User: The target is a helix-turn-helix transcriptional regulator from Carnobacterium: MWLQIRKGVGAMNLISKLRKEQGISQKQLGKLLNVGQQCISSWENERTNPTPFQMQQMEELFKVKKEKIFSVIFYGKEREFKSEK

The starting binder is a nanobody: QVQLVESGGGSVQAGGSLRLSCAASGRTSSIRFTAWFRQAPGKERENVAVISRSGGSTYYAESVKGRFTISRDNAKNTVYLQMNSLKPEDTAVYYCAAFTTRRRGGIPEPGDLYWGQGTQVTVSS

Predicted structure:
Amino acid sequence: MWLQIRKGVGAMNLISKLRKEQGISQKQLGKLLNVGQQCISSWENERTNPTPFQMQQMEELFKVKKEKIFSVIFYGKEREFKSEK
Amino acid sequence: QVQLVESGGGSVQAGGSLRLSCAASGRTSSIRFTAWFRQAPGKERENVAVISRSGGSTYYAESVKGRFTISRDNAKNTVYLQMNSLKPEDTAVYYCAAFTTRRRGGIPEPGDLYWGQGTQVTVSS
């Protein structure tokens, strides 16, 4: 049986998933983080990235490590390293 | 519905401390986050601190981190904001807000956002 290597398939970040699990809207999350709803939409649709400070804010708010929320940003280099191994 | 009543505001000299209270009543079990916001004259309302329903997650705006502490007393349905080392820049009307959630078929959905009427904090030089 031939096995395919699965690369980074899945959500690029977990913002939308975590927000929905808490039952809050993009507008409400924006209020909690002092940004506009369009900024939240932009992050969730990966048009822009949060700053390191904003990633830390989300870690504190959701109680989930920012490295997990933004795994592509943090682990993209780590995946390349792990692929060498 | 949720009702919120702030108290504890007042005037204090720079370097002083105040403790704000936000008492919640009504359908308080629907609250997922309670937050403190402030609005200074001529500025937009900004969030300064957040606490989760369980109290296990807290967040602070950078401008207040290390000086303000948010906490809750579940028995009293009350959230507090301890404000230390106050600066004139902290002068504002402080509002508490409740971010509510409801479930539809077990799926969490956003509920309404409730605001208190605000309490004035004035910090003089």
């Amino acid at each position: 049986m031939w096995l395919q290597i699965r690369k980074g398939v899945g959500a690029m970040n977990l913002i939308s998933k975590l927000r929905k699990e808490q039952g809050i809207s993009q507008k409400q999350l924006g209020k909690l983080l002092n940004v506009g709803q369009q900024c939240i939409s932009s992050w969730e649709n990966e048009r822009t990235n949060p700053t390191p400070f904003q990633m830390q804010q989300m870690e504190e708010l959701f109680k989930v490590k920012k490295e997990k929320i933004f795994s592509v940003i943090f682990y993209g280099k780590e995946r390349e390293f792990k692929s060498e191994k | 519905q949720v009702q919120l009543v702030e108290s504890g505001g007042g005037s204090v000299q720079a370097g002083g401390s105040l403790r704000l209270s936000c008492a919640a009543s009504g359908r308080t079990s629907s609250i997922r986050f309670t937050a403190w916001f402030r609005q200074a004259p001529g500025k937009e309302r900004e969030n300064v601190a957040v606490i989760s329903r369980s109290g296990g997650s807290t967040y602070y705006a950078e401008s207040v981190k290390g000086r303000f502490t948010i906490s809750r007393d579940n028995a009293k349905n009350t959230v507090y904001l301890q404000m230390n080392s106050l600066k004139p820049e902290d002068t504002a009307v402080y509002y508490c807000a409740a971010f509510t959630t409801r479930r539809r078929g077990g799926i969490p959905e956003p509920g309404d956002l409730y605001w208190g009427q605000g309490t004035q904090v004035t910090v003089s030089s």

Where do they meet?

Expert: The site spans the target's helices and loops from K20 to N34 and from F53 to K63, mixing hydrophobic I24, L32 and L61 with polar neighbours. All structures and binding outcomes here are computed, not measured. Numbering runs sequentially along each chain, without an antibody scheme.

User: The first trial makes Y59E, T101Y and D112I. Binder Y59 hydrogen-bonds to target Q57, T101 rests on target G23, and D112 has no regular partner. Would this be a stronger or a weaker candidate?

Expert: Far weaker, the prediction suggests, with no reliable pose. E59 may be repelled by target E60, though none of the three mutations is isolated.

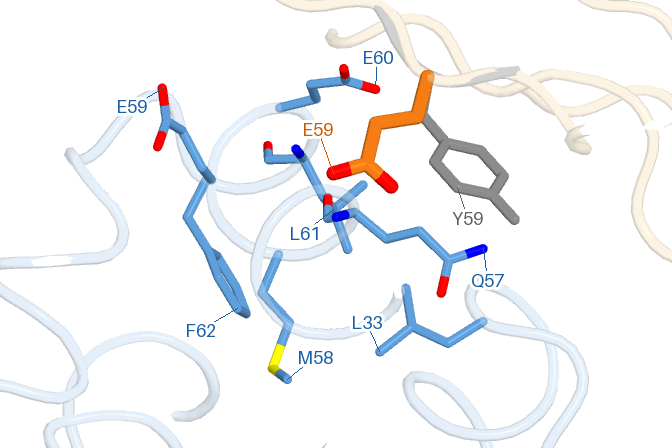
Y59E near target Q57 and E60, with the old side chain gray, the new one orange and target residues blue. Only one of the repeated predictions is pictured each time, with dashes for its possible hydrogen bonds; some don't hold up in repeat predictions, and the text doesn't count them.

User: Binder F99 lies against target Q28, K31 and L32, and the G111 backbone hydrogen-bonds to that Q28. Does F99Y with G111S strengthen the hold?

Expert: No, predicted binding gets much weaker, and the placement is uncertain. The tyrosine hydroxyl may be costly to bury, or serine may distort the CDR3 loop.

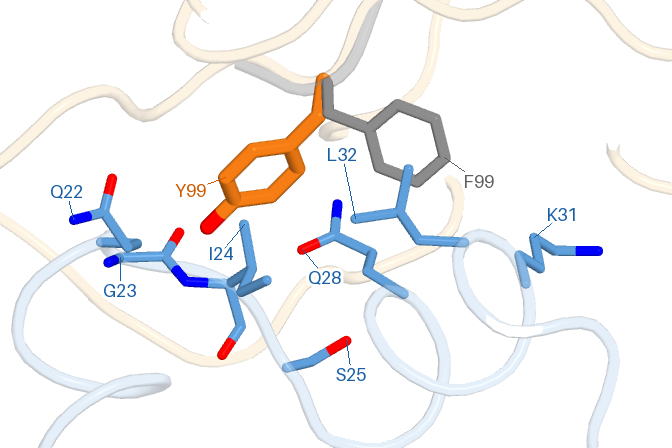
F99Y beside target Q28, K31 and L32.

User: Binder F33 touches target Q22, I24 and L61, while F99 covers target L32. Comment on whether F33L with F99W favours binding.

Expert: The pair strongly disfavours modelled binding, leaving no dependable pose. Both positions stay hydrophobic, so shape probably matters too.

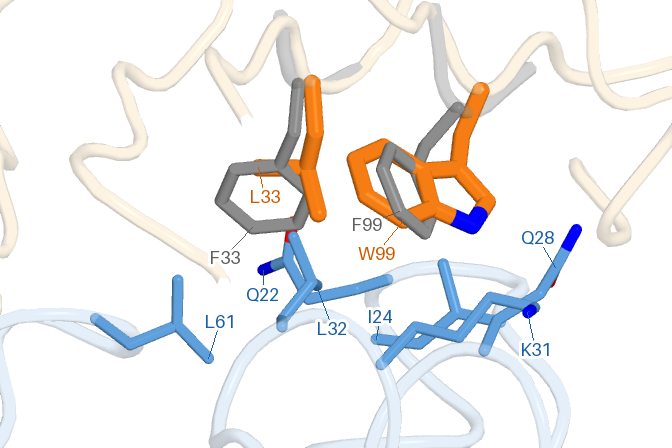
F99W and F33L among target I24, L32 and L61.

User: Binder S57 grazes target E60 through K63, while Y59 and G111 bond to target Q57 and Q28 respectively. Would S57F, Y59F and G111I make a stronger or a weaker candidate?

Expert: Much weaker, by prediction. No clear pose emerges, but two small residues become bulky and Y59 loses its hydroxyl, any of which could hurt.

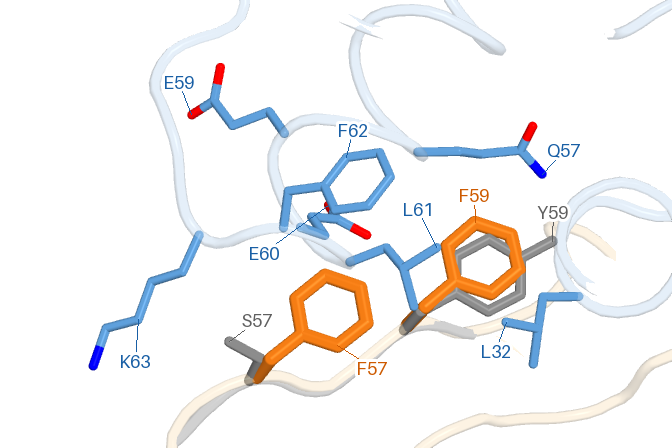
Y59F and S57F near target Q57, E60 and K63.

User: Binder R32 hydrogen-bonds to target Q22, Y59 to target Q57, and E109 brushes target G23. Do R32G, Y59M and E109T strengthen the hold?

Expert: Yes, they strengthen predicted binding, and this becomes the parent, the design that subsequent mutations build on. M59 nestles against target L33, Q57, E60 and L61, G32 gives up its contact, and T109 stays peripheral. Flexible methionine plausibly suits those leucines better than a rigid ring, although the other mutations may contribute.

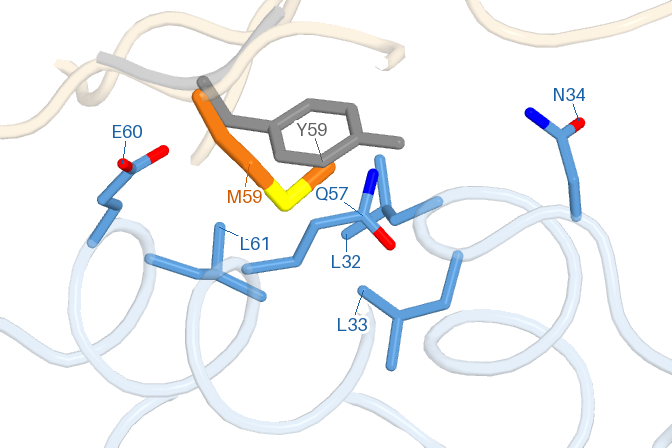
Y59M with target L33, Q57, E60 and L61.

User: In this parent, S57 hydrogen-bonds to the backbone of target E60 and L61 and touches K63. Binder F99 still meets target Q28, K31 and L32. Does S57L with F99M favour or disfavour binding?

Expert: It heavily disfavours computed binding, and the pose is unresolved. Leucine cannot make serine's side-chain bonds and methionine lacks a flat ring, so either could be responsible.

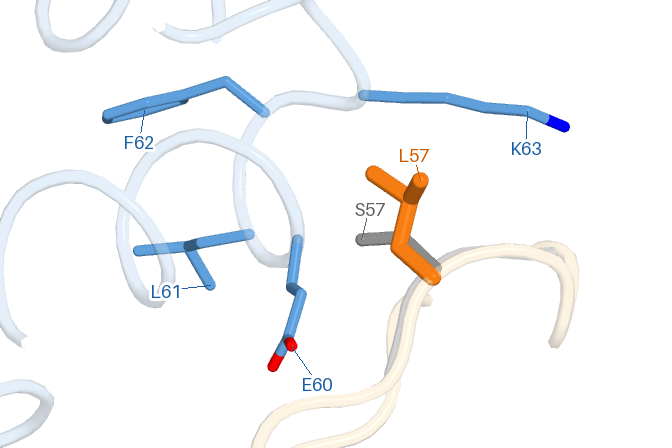
S57L beside target E60, L61 and K63.

User: Binder F99 and G111 both contact target Q28. Would the F99E, G111Q variant be stronger or weaker?

Expert: It is predicted to be far weaker, with no trustworthy placement. A charge beside target L32 is probably costly, and glutamine may not fit where glycine does.

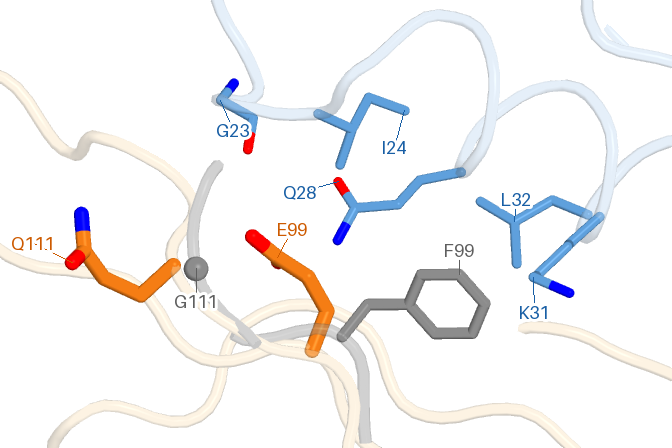
F99E and G111Q near target Q28, K31 and L32.

User: Binder M59 and F99 cover the target's leucines, and T109 skims target G23. Do M59Y, F99L and T109A tighten the hold?

Expert: No, modelled binding gets much weaker. Without a settled pose, I can only infer that reshaping two hydrophobic contacts spoils the fit.

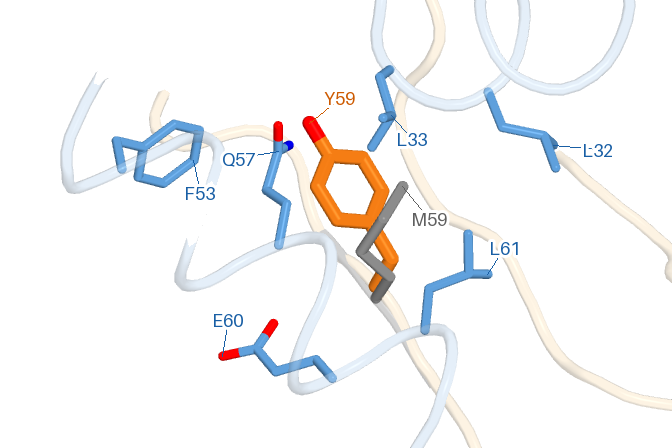
M59Y among target L33, Q57 and L61.

User: Binder S57 bonds to the target backbone, and P108 lightly touches target K20, E21 and G23. Comment on S57D with P108S.

Expert: The pair sharply disfavours predicted binding and gives no convincing pose. Aspartate cannot donate a hydrogen bond as serine does and may repel target E60, though P108S could also matter.

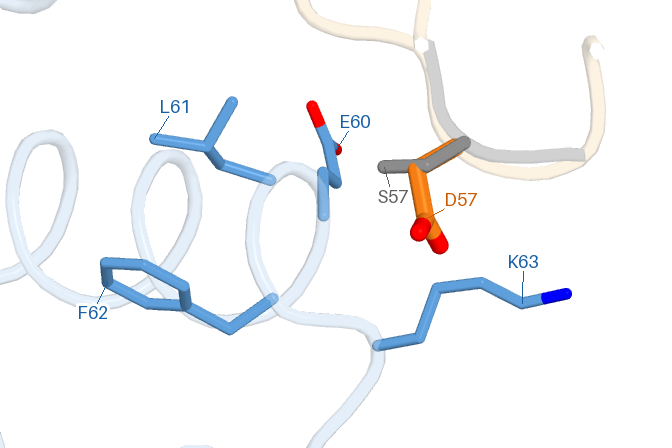
S57D near target E60, L61 and K63.

User: Binder T101 rests on target G23, with P108 at the same edge. Would T101Y with P108A be a stronger or a weaker candidate?

Expert: Stronger, the prediction suggests, and both mutations join the parent. Y101 still rests on target G23, and A108 only grazes target K20, E21 and G23. These unchanged contacts do not explain the gain.

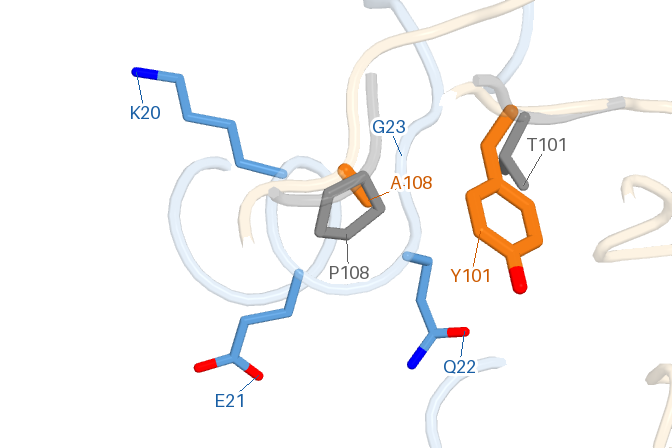
P108A and T101Y by target K20, E21 and G23.

User: Binder Y101 meets target G23, and L113 leans on target K31. Does Y101H with L113Q strengthen the hold?

Expert: No, computed binding falls steeply, with no reliable arrangement. Leucine may suit the hydrocarbon stretch of that lysine better than glutamine does, but the histidine could share the blame.

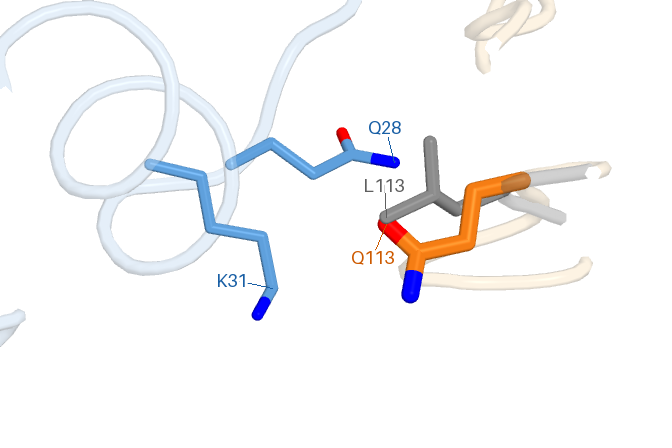
L113Q beside target Q28 and K31.

User: Binder P110 sits against target G23, I24 and S25, sharing G23 with binder Y101. Does Y101Q with P110S favour or disfavour binding?

Expert: It greatly disfavours modelled binding, and the pose is uncertain. Losing proline may loosen the loop, while both mutations remove rings that provide packing surface.

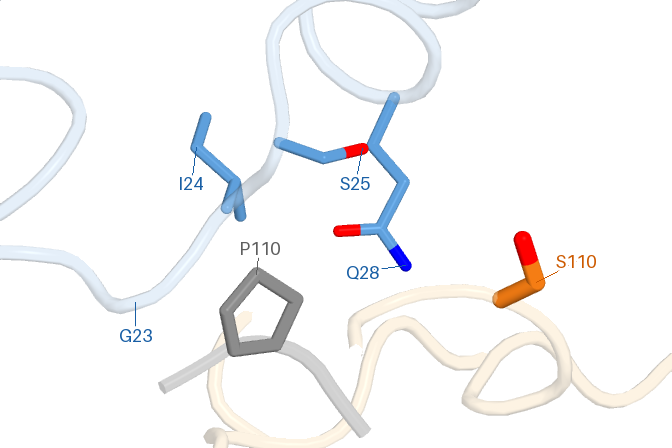
P110S near target G23, I24 and S25.

User: S57I, Y101F and L113V alter residues touching the target's E60 backbone, G23 and K31, respectively. Stronger or weaker?

Expert: Far weaker in prediction, with no firm placement. Loss of the S57 hydroxyl is one plausible cause, and valine's shorter reach is another.

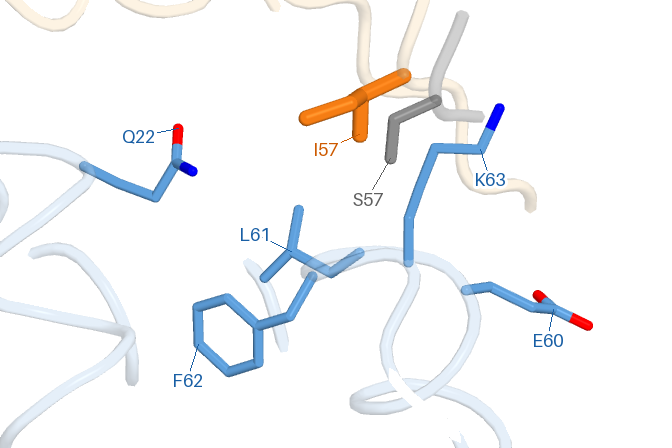
S57I beside target E60, L61 and K63.

User: Binder S57 bonds to the target backbone, and F99 covers target L32. Does S57V with F99M strengthen the hold?

Expert: No, expected binding gets much weaker, and no pose is dependable. Even compact valine lacks the hydroxyl, but F99M accompanies it, as it does S57L, so their effects remain entangled.

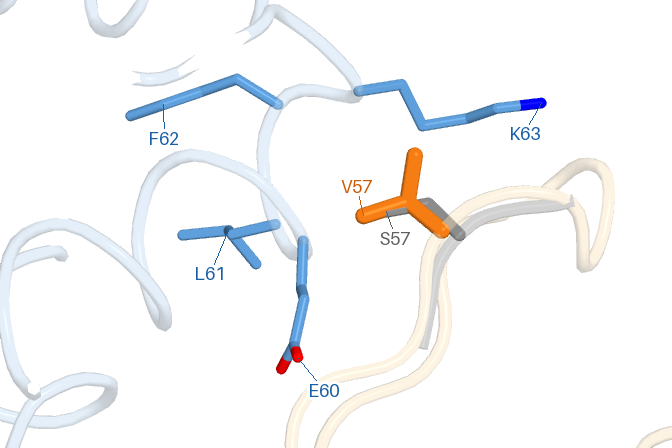
S57V near target E60, L61 and K63.

User: Comment on F33Y, S57G and Y101R. Binder F33 contacts target Q22, I24 and L61, S57 the target backbone, and Y101 target G23.

Expert: Together they strongly disfavour predicted binding, leaving the pose unclear. Possible costs include a hydroxyl among hydrophobic residues, lost serine bonds and a charge replacing a ring.

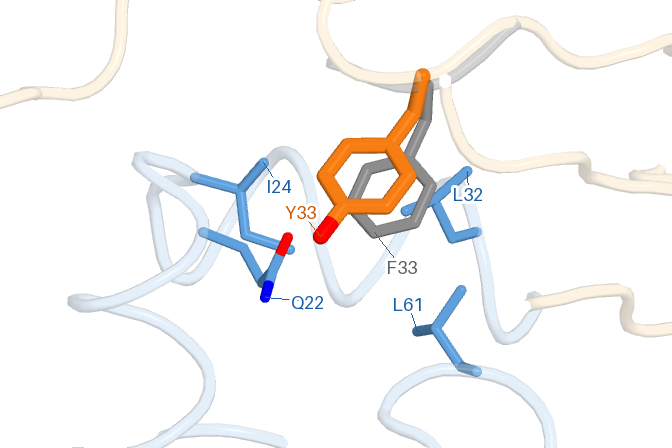
F33Y among target Q22, I24, L32 and L61.

User: Binder A108 skims target K20, E21 and G23, G111 bonds to target Q28, and L113 touches target K31. Would A108T, G111L and L113Q make a stronger or a weaker candidate?

Expert: Much weaker, as modelled, with no credible pose. Every variant replacing G111 so far fares badly, hinting that the loop needs glycine's size or flexibility, though other mutations always come along.

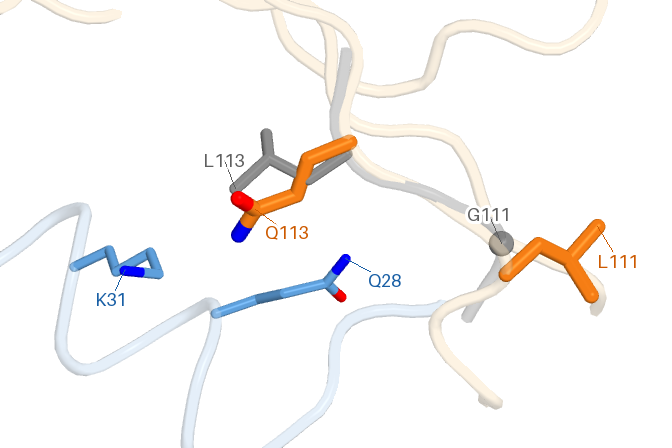
L113Q and G111L by target Q28 and K31.

User: The binder's G56 backbone hydrogen-bonds to target K63, and T100 brushes target G23. Does G56D with T100K strengthen the hold?

Expert: Yes, it strengthens predicted binding, and both are carried forward. D56 only grazes target K63, and K100 stays marginal at target G23. Elsewhere, binder F33 gains target L32 while F99 loses target K31. Attraction between D56 and the lysine might help, but the contacts offer no clear explanation.

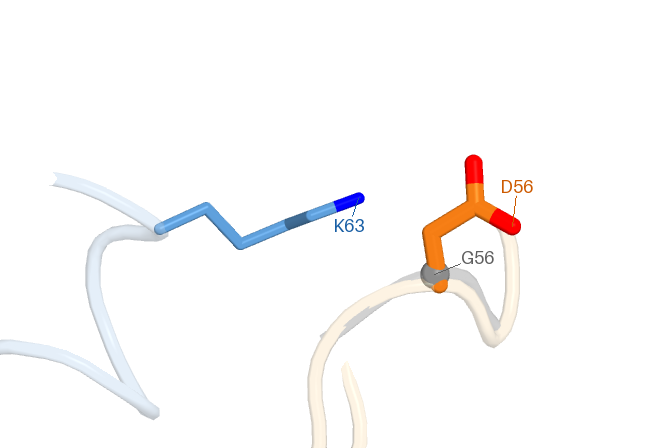
G56D beside target K63.

User: Binder D56 skims target K63, and M59 now lies against target L32, L33, Q57 and L61. Does D56G with M59Y favour or disfavour binding?

Expert: It heavily disfavours computed binding, with no secure pose. Both mutations restore starting residues, which suggests that M59, D56 or both matter in this parent.

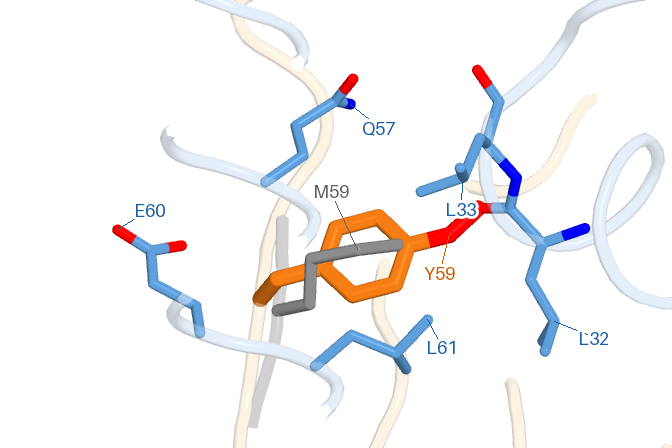
M59Y among target L32, L33, Q57 and L61.

User: Which design comes out best overall?

Expert: The one carrying R32G, G56D, Y59M, T100K, T101Y, P108A and E109T. It has a confidently modelled interface and is predicted to bind far better than the start.

Its sequence is: QVQLVESGGGSVQAGGSLRLSCAASGRTSSIGFTAWFRQAPGKERENVAVISRSGDSTMYAESVKGRFTISRDNAKNTVYLQMNSLKPEDTAVYYCAAFKYRRRGGIATPGDLYWGQGTQVTVSS

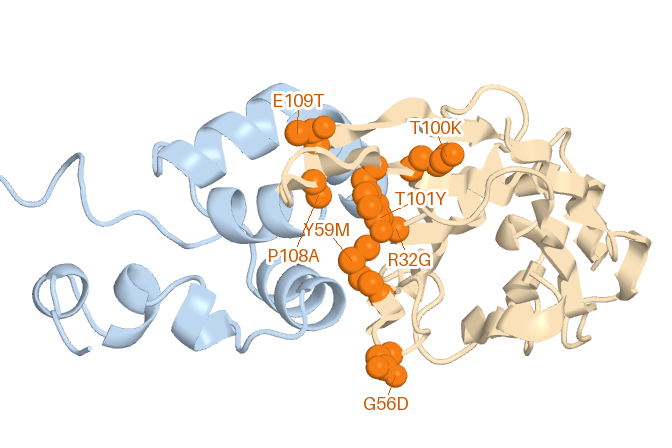
The whole final complex, with the target pale blue, the binder pale orange and side chains that differ from the start as orange spheres.

User: What does this target want from a binder?

Expert: The predictions favour closely fitted hydrophobic cover for target I24, L32, L33 and L61, supplied by phenylalanines at binder positions 33 and 99, V50 and a flexible M59. Binder F37 and L113 lie against target K31, while Y101 and P110 cover the target loop around G23.

Around that core, they favour small residues making hydrogen bonds: S57 to the backbone of target E60 and L61, and G111 to target Q28. The framework contributes too, with backbone bonds from N47 and Y60 to target N34 and Q57, and a salt bridge from K65 to target E60.

They argue against resizing or adding polarity to either phenylalanine, or replacing S57, P110, G111 or L113. Peripheral binder positions such as 100, 108 and 109 appear to offer more freedom. Since every trial combines mutations, each single-position preference remains an inference.